# Side-chain substitutions in a minibinder against a STAS domain

A binder at this site had to cover exposed leucine and isoleucine side chains while accommodating the polar and charged groups between them. Burying the former is generally favorable, whereas burying the latter without a partner is costly. The target was a STAS domain-containing protein from Pseudomonadota, and the starting design was a 64-residue, two-helix minibinder. All structures and binding outcomes described here were computed, and none was measured.

Target sequence: MIDNKEQTTVFKLDQIANIRNISNIHSEISSALSSSPALTLDLADVPDVDLSFVQLLESARLQASLEGKQLTLSQPASGTLLDVLRRAGVIETASPEDAQFWLHKGSVQ

Starting design: SPSRYEIRIAREERLHAMVLAEAEENIESEEDIKAIEEYEKIFEEFMKILKEGLKKEKEEAEKQ

In silico complex, binder last:
Amino acid sequence: MIDNKEQTTVFKLDQIANIRNISNIHSEISSALSSSPALTLDLADVPDVDLSFVQLLESARLQASLEGKQLTLSQPASGTLLDVLRRAGVIETASPEDAQFWLHKGSVQ
Amino acid sequence: SPSRYEIRIAREERLHAMVLAEAEENIESEEDIKAIEEYEKIFEEFMKILKEGLKKEKEEAEKQ
Repeated sequence: MIDNKEQTTVFKLDQIANIRNISNIHSEISSALSSSPALTLDLADVPDVDLSFVQLLESARLQASLEGKQLTLSQPASGTLLDVLRRAGVIETASPEDAQFWLHKGSVQ
Repeated sequence: SPSRYEIRIAREERLHAMVLAEAEENIESEEDIKAIEEYEKIFEEFMKILKEGLKKEKEEAEKQ
């Protein structure tokens, strides 16, 4: 591939994002973060998520922040992911940074 | 007042308890037990990083 300077690597996840798969998902996200200064997660085809996945992404946000890297979602959370976030209390207690990451709220207009 | 790391640690510990309660309620096989063990390793690493961050934040505050 002849590389032009792309600013963001997109990683698409399409398996069920639950505790049964959490070790594999952790490995894939960690590898993508280690090789890219900016990572966008595409969750559009993820069939289901649970609380362990929410916590995994919280850990990835921290790691990216400490390394000066960017981690984003390609789309704001919706459907099942939003329901799980609500159940976890993440929406009710969202900081401005949480609202930007999970909901894409706080645009620069 | 608590720092952002202290607030984050408390939230993540609460989430951890919720994850375990849900996972233990749905154990169907030894593979599920192993999956919970792998999750615990990930959580332990995450908490180590958070606690190291808190330690560094406190050290920076002491330099002021």

The binder's first helix ran past target L51, Q55, E58 and A88. Its second lay along target I22, H26, S59 and L62, and residues near the connecting loop met target I19 and R20. Each trial was compared with the template, the best design up to that point. Residues belong to the binder unless labelled as the target's.

## Trial 1: R11Q, A23V, D32R

R11 formed salt bridges with target E58 and D98, A23 touched target I19, and D32 paired with target R20. The variant came out far behind in the prediction. V23 kept its contact, but Q11 and R32 found no lasting partner. Lost charge pairing was the likely cause, although the substitutions were not tested separately.

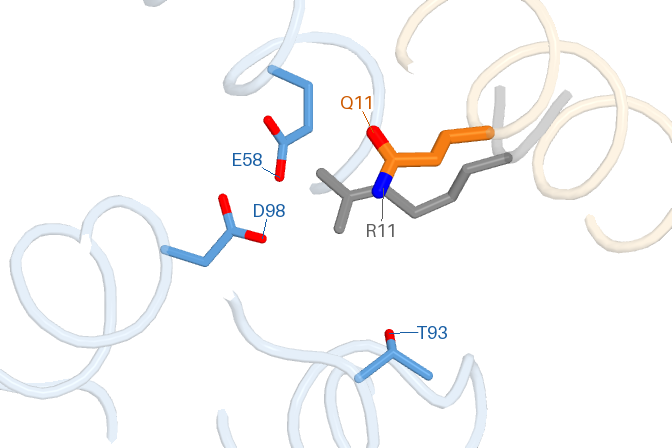
R11Q is shown with target E58, T93 and D98, with the old side chain gray, the new one orange and target residues blue. Dashes in these pictures mark polar contacts in a single prediction; only those that persist from model to model count as bonds in the text.

## Trial 2: E12S, D32E, I49S

E12 hydrogen-bonded to target Q55 near the like-charged target E58, D32 paired with target R20, and I49 touched target L62. The prediction put this variant level with the template. S12 only grazed target Q55, while E32 and S49 retained their partners. Losing hydrogen bonds may have been offset by relieving repulsion.

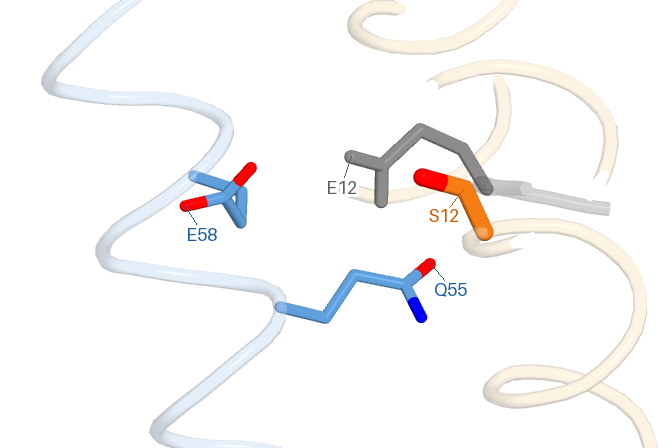
E12S is shown with target Q55 and E58.

## Trial 3: Y5S, E28Y, I42L

Y5 had no persistent partner, E28 paired with target R20, and I42 rested against target I22 and H26. Together, the substitutions came out behind in the prediction. S5 remained unengaged, Y28 only brushed target R20, and L42 kept target H26 alone. Either the lost salt bridge or the reduced packing could have contributed.

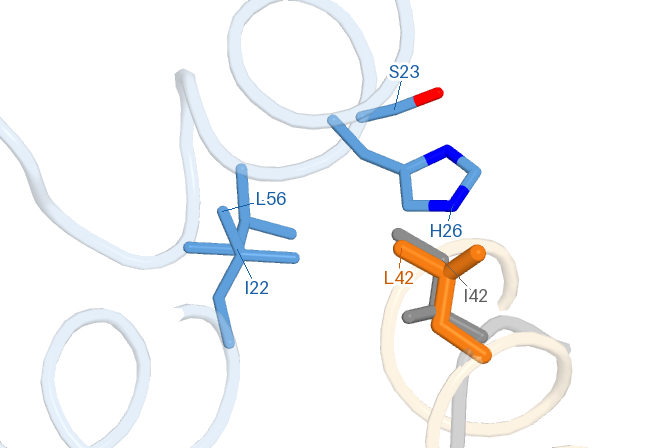
I42L is shown with target I22, S23, H26 and L56.

## Trial 4: I42L

I42, which lay against target I22 and H26, was now replaced on its own. The predicted standing was essentially unchanged. Leucine again touched only target H26, suggesting that the previous deficit involved Y5S or E28Y.

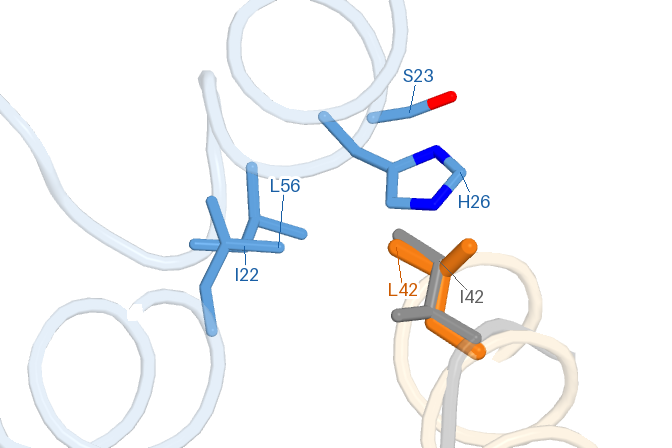
I42L is shown beside target I22, S23, H26 and L56.

## Trial 5: H16L, A23Q, F46H

H16 grazed target Q55, A23 touched target I19, and F46 spanned target Q55, E58, S59 and L62. In the prediction, the variant fell far behind. L16 had no stable contact, and Q23 still met target I19. H46 hydrogen-bonded to target S59 and kept target L62 but lost the rest. A polar ring probably suited this position poorly, though its effect was not isolated.

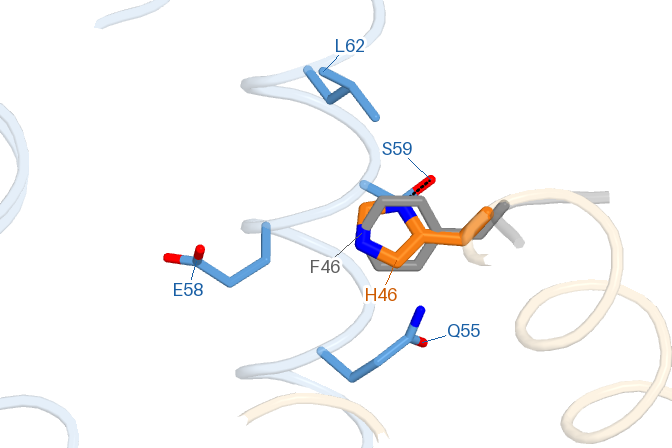
F46H is shown with target Q55, E58, S59 and L62.

## Trial 6: E22K, E28R, L50I

E22 and E28 formed salt bridges with target R87 and R20, respectively, and L50 lay against target L62. This combination finished behind in the prediction. Neither new cation held a partner, and I50 scarcely reached target L62. Reversed charges near arginines and looser packing were both plausible causes.

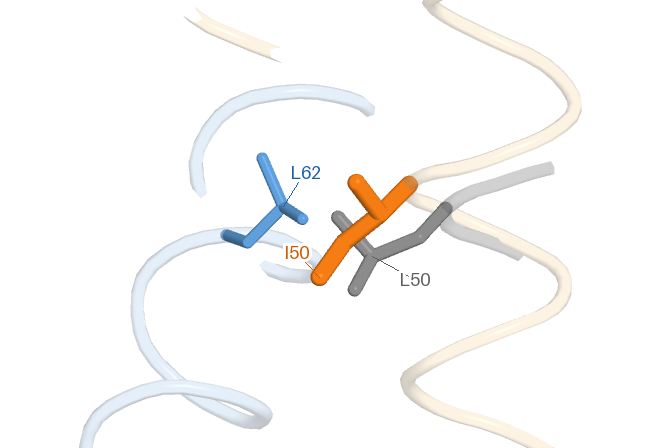
L50I is shown with target L62.

## Trial 7: F46R

Only F46, the ring covering target Q55, E58, S59 and L62, was replaced. The prediction placed the variant far behind. R46 touched target S59 and hydrogen-bonded to target Q63, but left target L62 and formed no salt bridge with target E58. The neighboring F43 also lost target Q55. A new hydrogen bond evidently could not make up for the lost nonpolar cover.

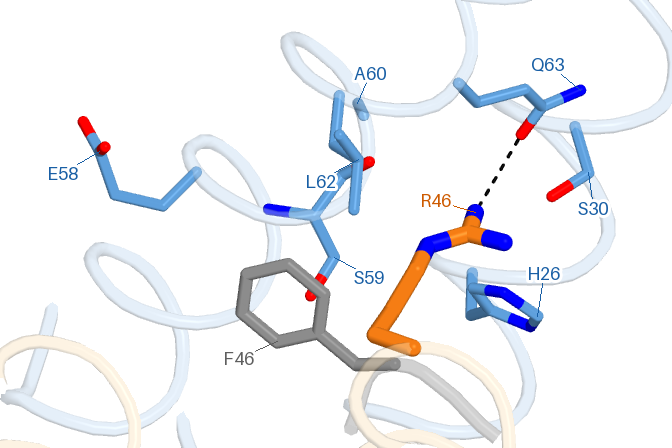
F46R is shown with nearby target residues, including E58, S59, L62 and Q63.

## Trial 8: V19I

V19 sat against target L51 and S52. The variant came out ahead in the prediction and became the template. I19 kept those contacts and also reached target Q55. Its extra methylene group probably filled spare room while preserving valine's branching at the β-carbon.

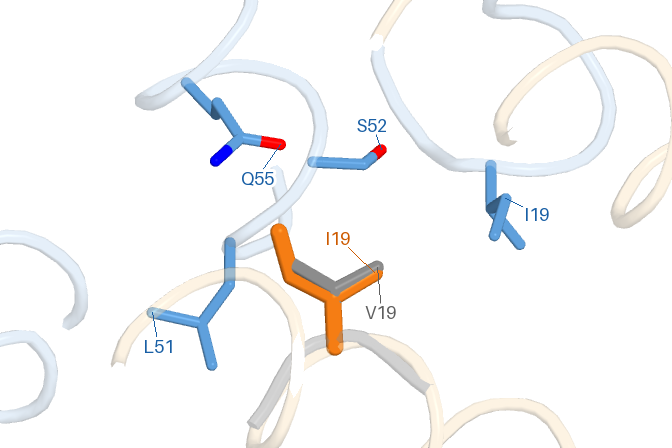
V19I is shown with target I19, L51, S52 and Q55.

## Trial 9: H16L, A23W, A35V

All three original residues made only glancing contacts: H16 with target Q55, A23 with target I19, and A35 with target I19 and R20. The predicted result was behind the template. L16 stayed marginal, W23 lay against target I19 and R20, and V35 met target I19. However, E28 lost target R20, E38 lost target S23, and I42 lost target I22, so the added bulk may have displaced neighbors.

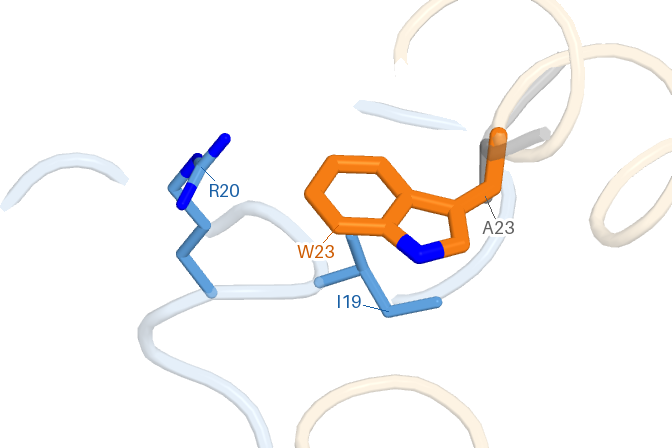
A23W is shown with target I19 and R20.

## Trial 10: I19L

Binder I19 contacted target L51, S52 and Q55. Its replacement came out far behind in the prediction. L19 kept target L51 and S52 but exchanged target Q55 for target I19. Because leucine and isoleucine are isomers, the result pointed to shape, although this modest shift in contacts did not fully explain the size of the drop.

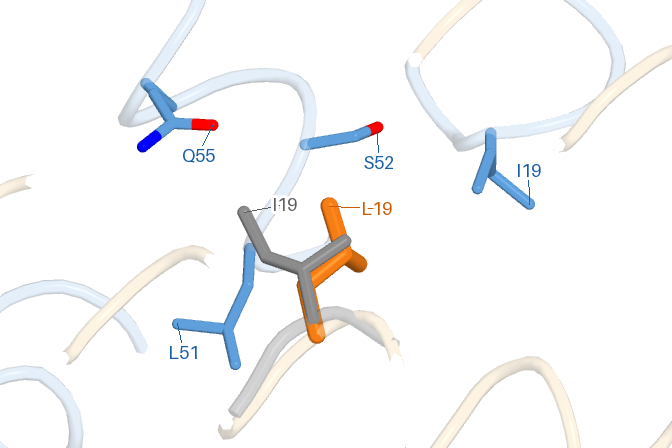
I19L is shown with target I19, L51, S52 and Q55.

## Trial 11: L15M

L15 rested on target A88. The variant was neither ahead nor behind in the prediction. M15 instead touched target L51, V54 and Q55, so the flexible side chain apparently traded one patch for another without net benefit.

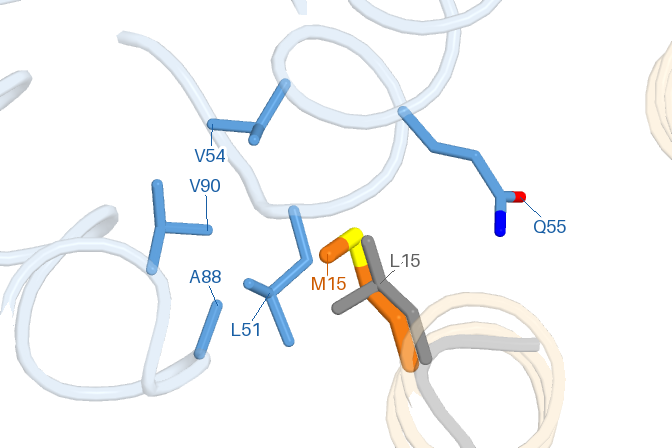
L15M is shown with target L51, V54, Q55, A88 and V90.

## Trial 12: E12A, D32E, F46L

E12 hydrogen-bonded to target Q55, D32 paired with target R20, and F46 covered target Q55, E58, S59 and L62. The prediction showed little change. A12 preserved the backbone hydrogen bond, E32 preserved the salt bridge, and L46 retained target Q55 and S59. In this combination, a smaller side chain at 46 was tolerated, perhaps because it remained nonpolar.

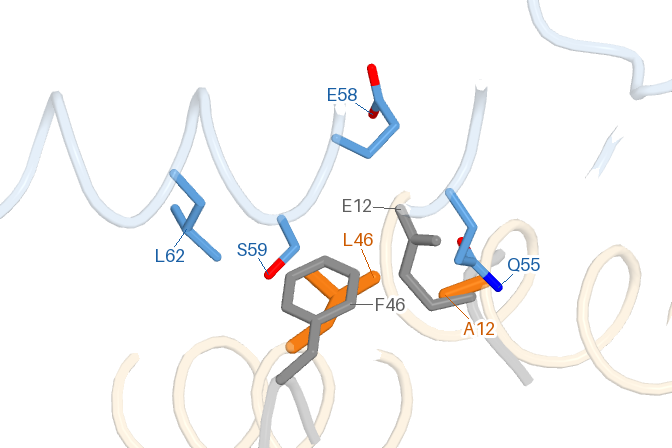
F46L and E12A are shown with target Q55, E58, S59 and L62.

## Trial 13: L15F, I42L, G53L

L15 touched target A88, I42 touched target I22 and H26, and G53 had no lasting contact. The variant moved ahead in the prediction, and all three substitutions entered the template. F15 bridged target L51, A88 and V90, L42 kept its predecessor's partners, and L53 reached target L62. Since I42L alone had been neutral, the gain probably arose from added nonpolar burial at 15, 53 or both.

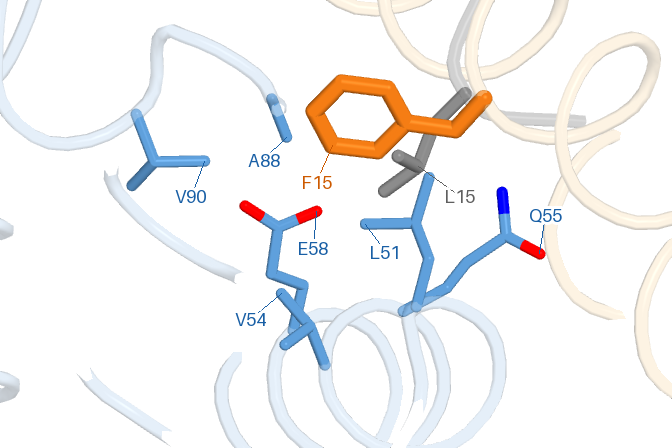
L15F is shown with nearby target residues, including L51, A88 and V90.

## Trial 14: H16Q, A35K, F43V

H16 brushed target Q55, A35 lay against target R20, and F43 rested on target Q55. These substitutions left the design behind in the prediction. Q16 remained marginal, V43 scarcely reached target Q55, and K35 still touched target R20, which lost its salt bridge to E28. A cation beside arginine, or the smaller side chain at 43, may have been responsible.

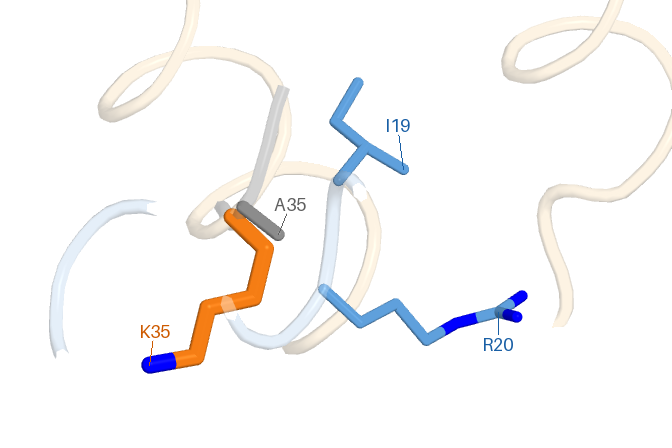
A35K is shown with target I19 and R20.

## Trial 15: R14W, D32S, F43H

R14 hydrogen-bonded to the backbone of target A88, D32 paired with target R20, and F43 contacted target Q55. The variant trailed far behind in the prediction. W14 touched target A88 without the hydrogen bond, S32 offered target R20 only a neutral hydrogen bond, and H43 merely grazed target Q55. Each substitution plausibly weakened an interaction, but their shares could not be separated.

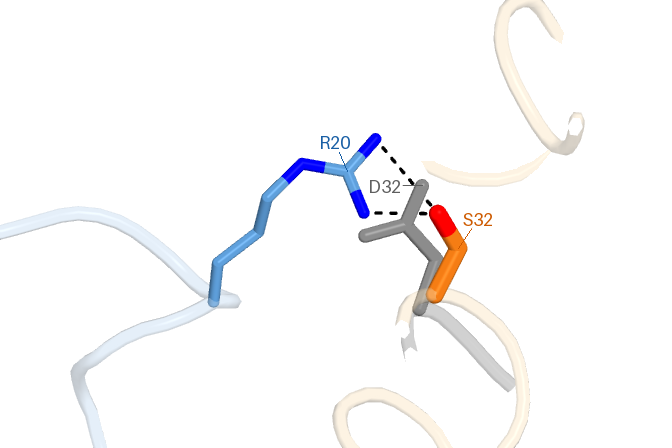
D32S is shown with target R20.

## Trial 16: F15L, L42F, F46H

F15 bridged target L51, A88 and V90, L42 met target I22 and H26, and F46 covered target Q55, E58, S59 and L62. Here the prediction put the variant behind. L15 kept only target A88, and H46 only target S59. F42 spread across target H26, Q55, L56 and S59, but this apparently did not offset the reduced nonpolar cover at 15 and 46.

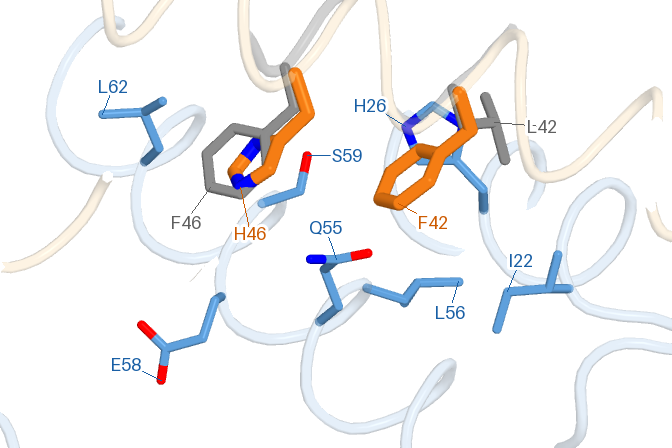
F46H and L42F are shown with nearby target residues, including H26, Q55, S59 and L62.

## Trial 17: R8F, A35N, I49M

R8 by now only grazed target E58, A35 touched target R20, and I49 touched target L62. Variant and template came out about even in the prediction. F8 stayed peripheral, N35 added a hydrogen bond to the backbone of target R20, and M49 extended to target Q63 and L66. These gains may have been cancelled by the loss of the E28 salt bridge with target R20.

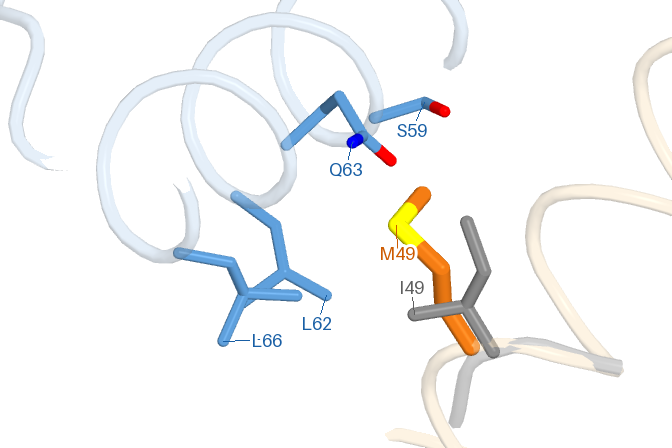
I49M is shown with target S59, L62, Q63 and L66.

## Trial 18: F15L, I19V, N26R

F15 contacted target L51, A88 and V90, binder I19 contacted target L51, S52 and Q55, and N26 made a backbone hydrogen bond to target R20. The design dropped behind in the prediction. L15 lost target L51 and V90, V19 lost target Q55, and R26 placed a positive charge near target R20. The reversion at 19 probably contributed, given the earlier result for V19I alone.

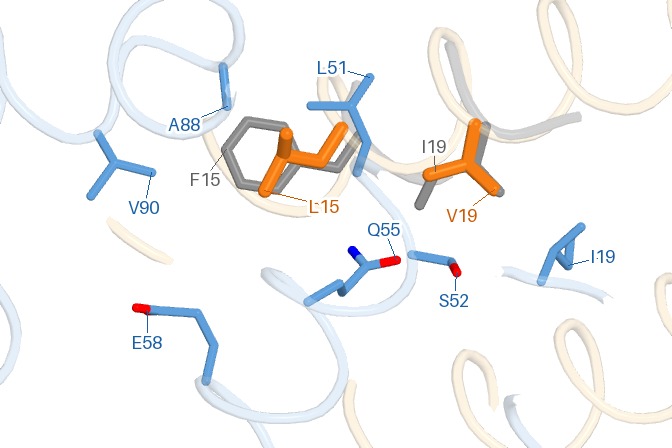
F15L and I19V are shown with nearby target residues, including L51, S52, Q55, A88 and V90.

## Trial 19: E12D

E12 hydrogen-bonded to target Q55 and lay near target E58. The prediction was about level, and the template was retained. D12 kept the backbone hydrogen bond and the like-charge approach but lost the side-chain hydrogen bond. As with serine and alanine, that bond appeared dispensable.

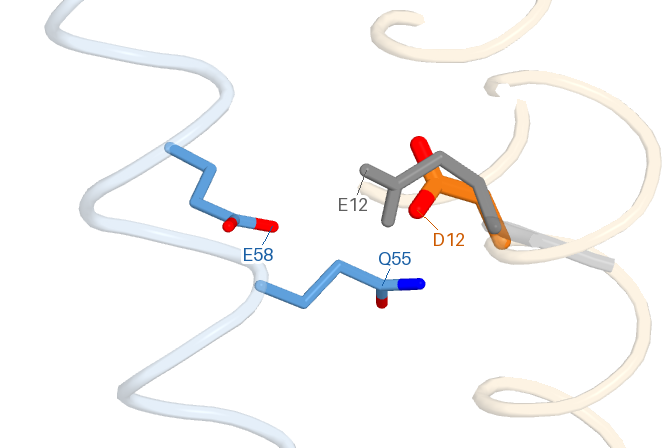
E12D is shown with target Q55 and E58.

## The resulting design and the preferences of the site

The best design was that of trial 13, carrying L15F, V19I, I42L and G53L. It came out far ahead of the starting design in the prediction, and its interface was modelled with confidence.

Final design: SPSRYEIRIAREERFHAMILAEAEENIESEEDIKAIEEYEKLFEEFMKILKELLKKEKEEAEKQ

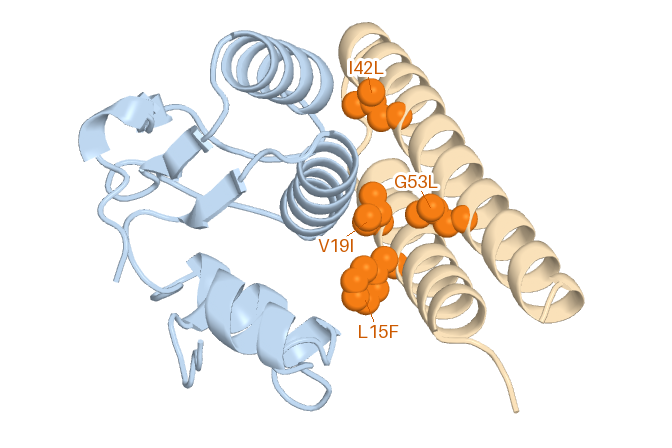
The whole final complex is shown with the target pale blue, the binder pale orange and side chains that differ from the start as orange spheres.

The predictions favored well-fitted nonpolar side chains at the center of the interface. The clearest preferences were isoleucine at 19, against target L51, S52 and Q55, and a nonpolar residue at 46, where phenylalanine reached target L62. Phenylalanine at 15, over target L51, A88 and V90, and leucine at 53, beside target L62, were favored as part of one combination. Position 42 accepted leucine or isoleucine. F43 and L50 were replaced only in combinations that fell behind, while M18 and Y39 contributed contacts but were never varied.

At the edges, the predictions favored an acid at 32, either aspartate or glutamate, facing target R20. They were also consistent with keeping R11 opposite target E58 and R14 at the backbone of target A88. The salt bridge from E28 seemed less critical, since several level variants lacked it, and positions 12 and 49 tolerated varied side chains.

The predictions argued against leucine at 19 and arginine at 46. On the weaker evidence of combined substitutions, they also disfavored histidine at 46, larger residues at 23 and positive charges near target R20.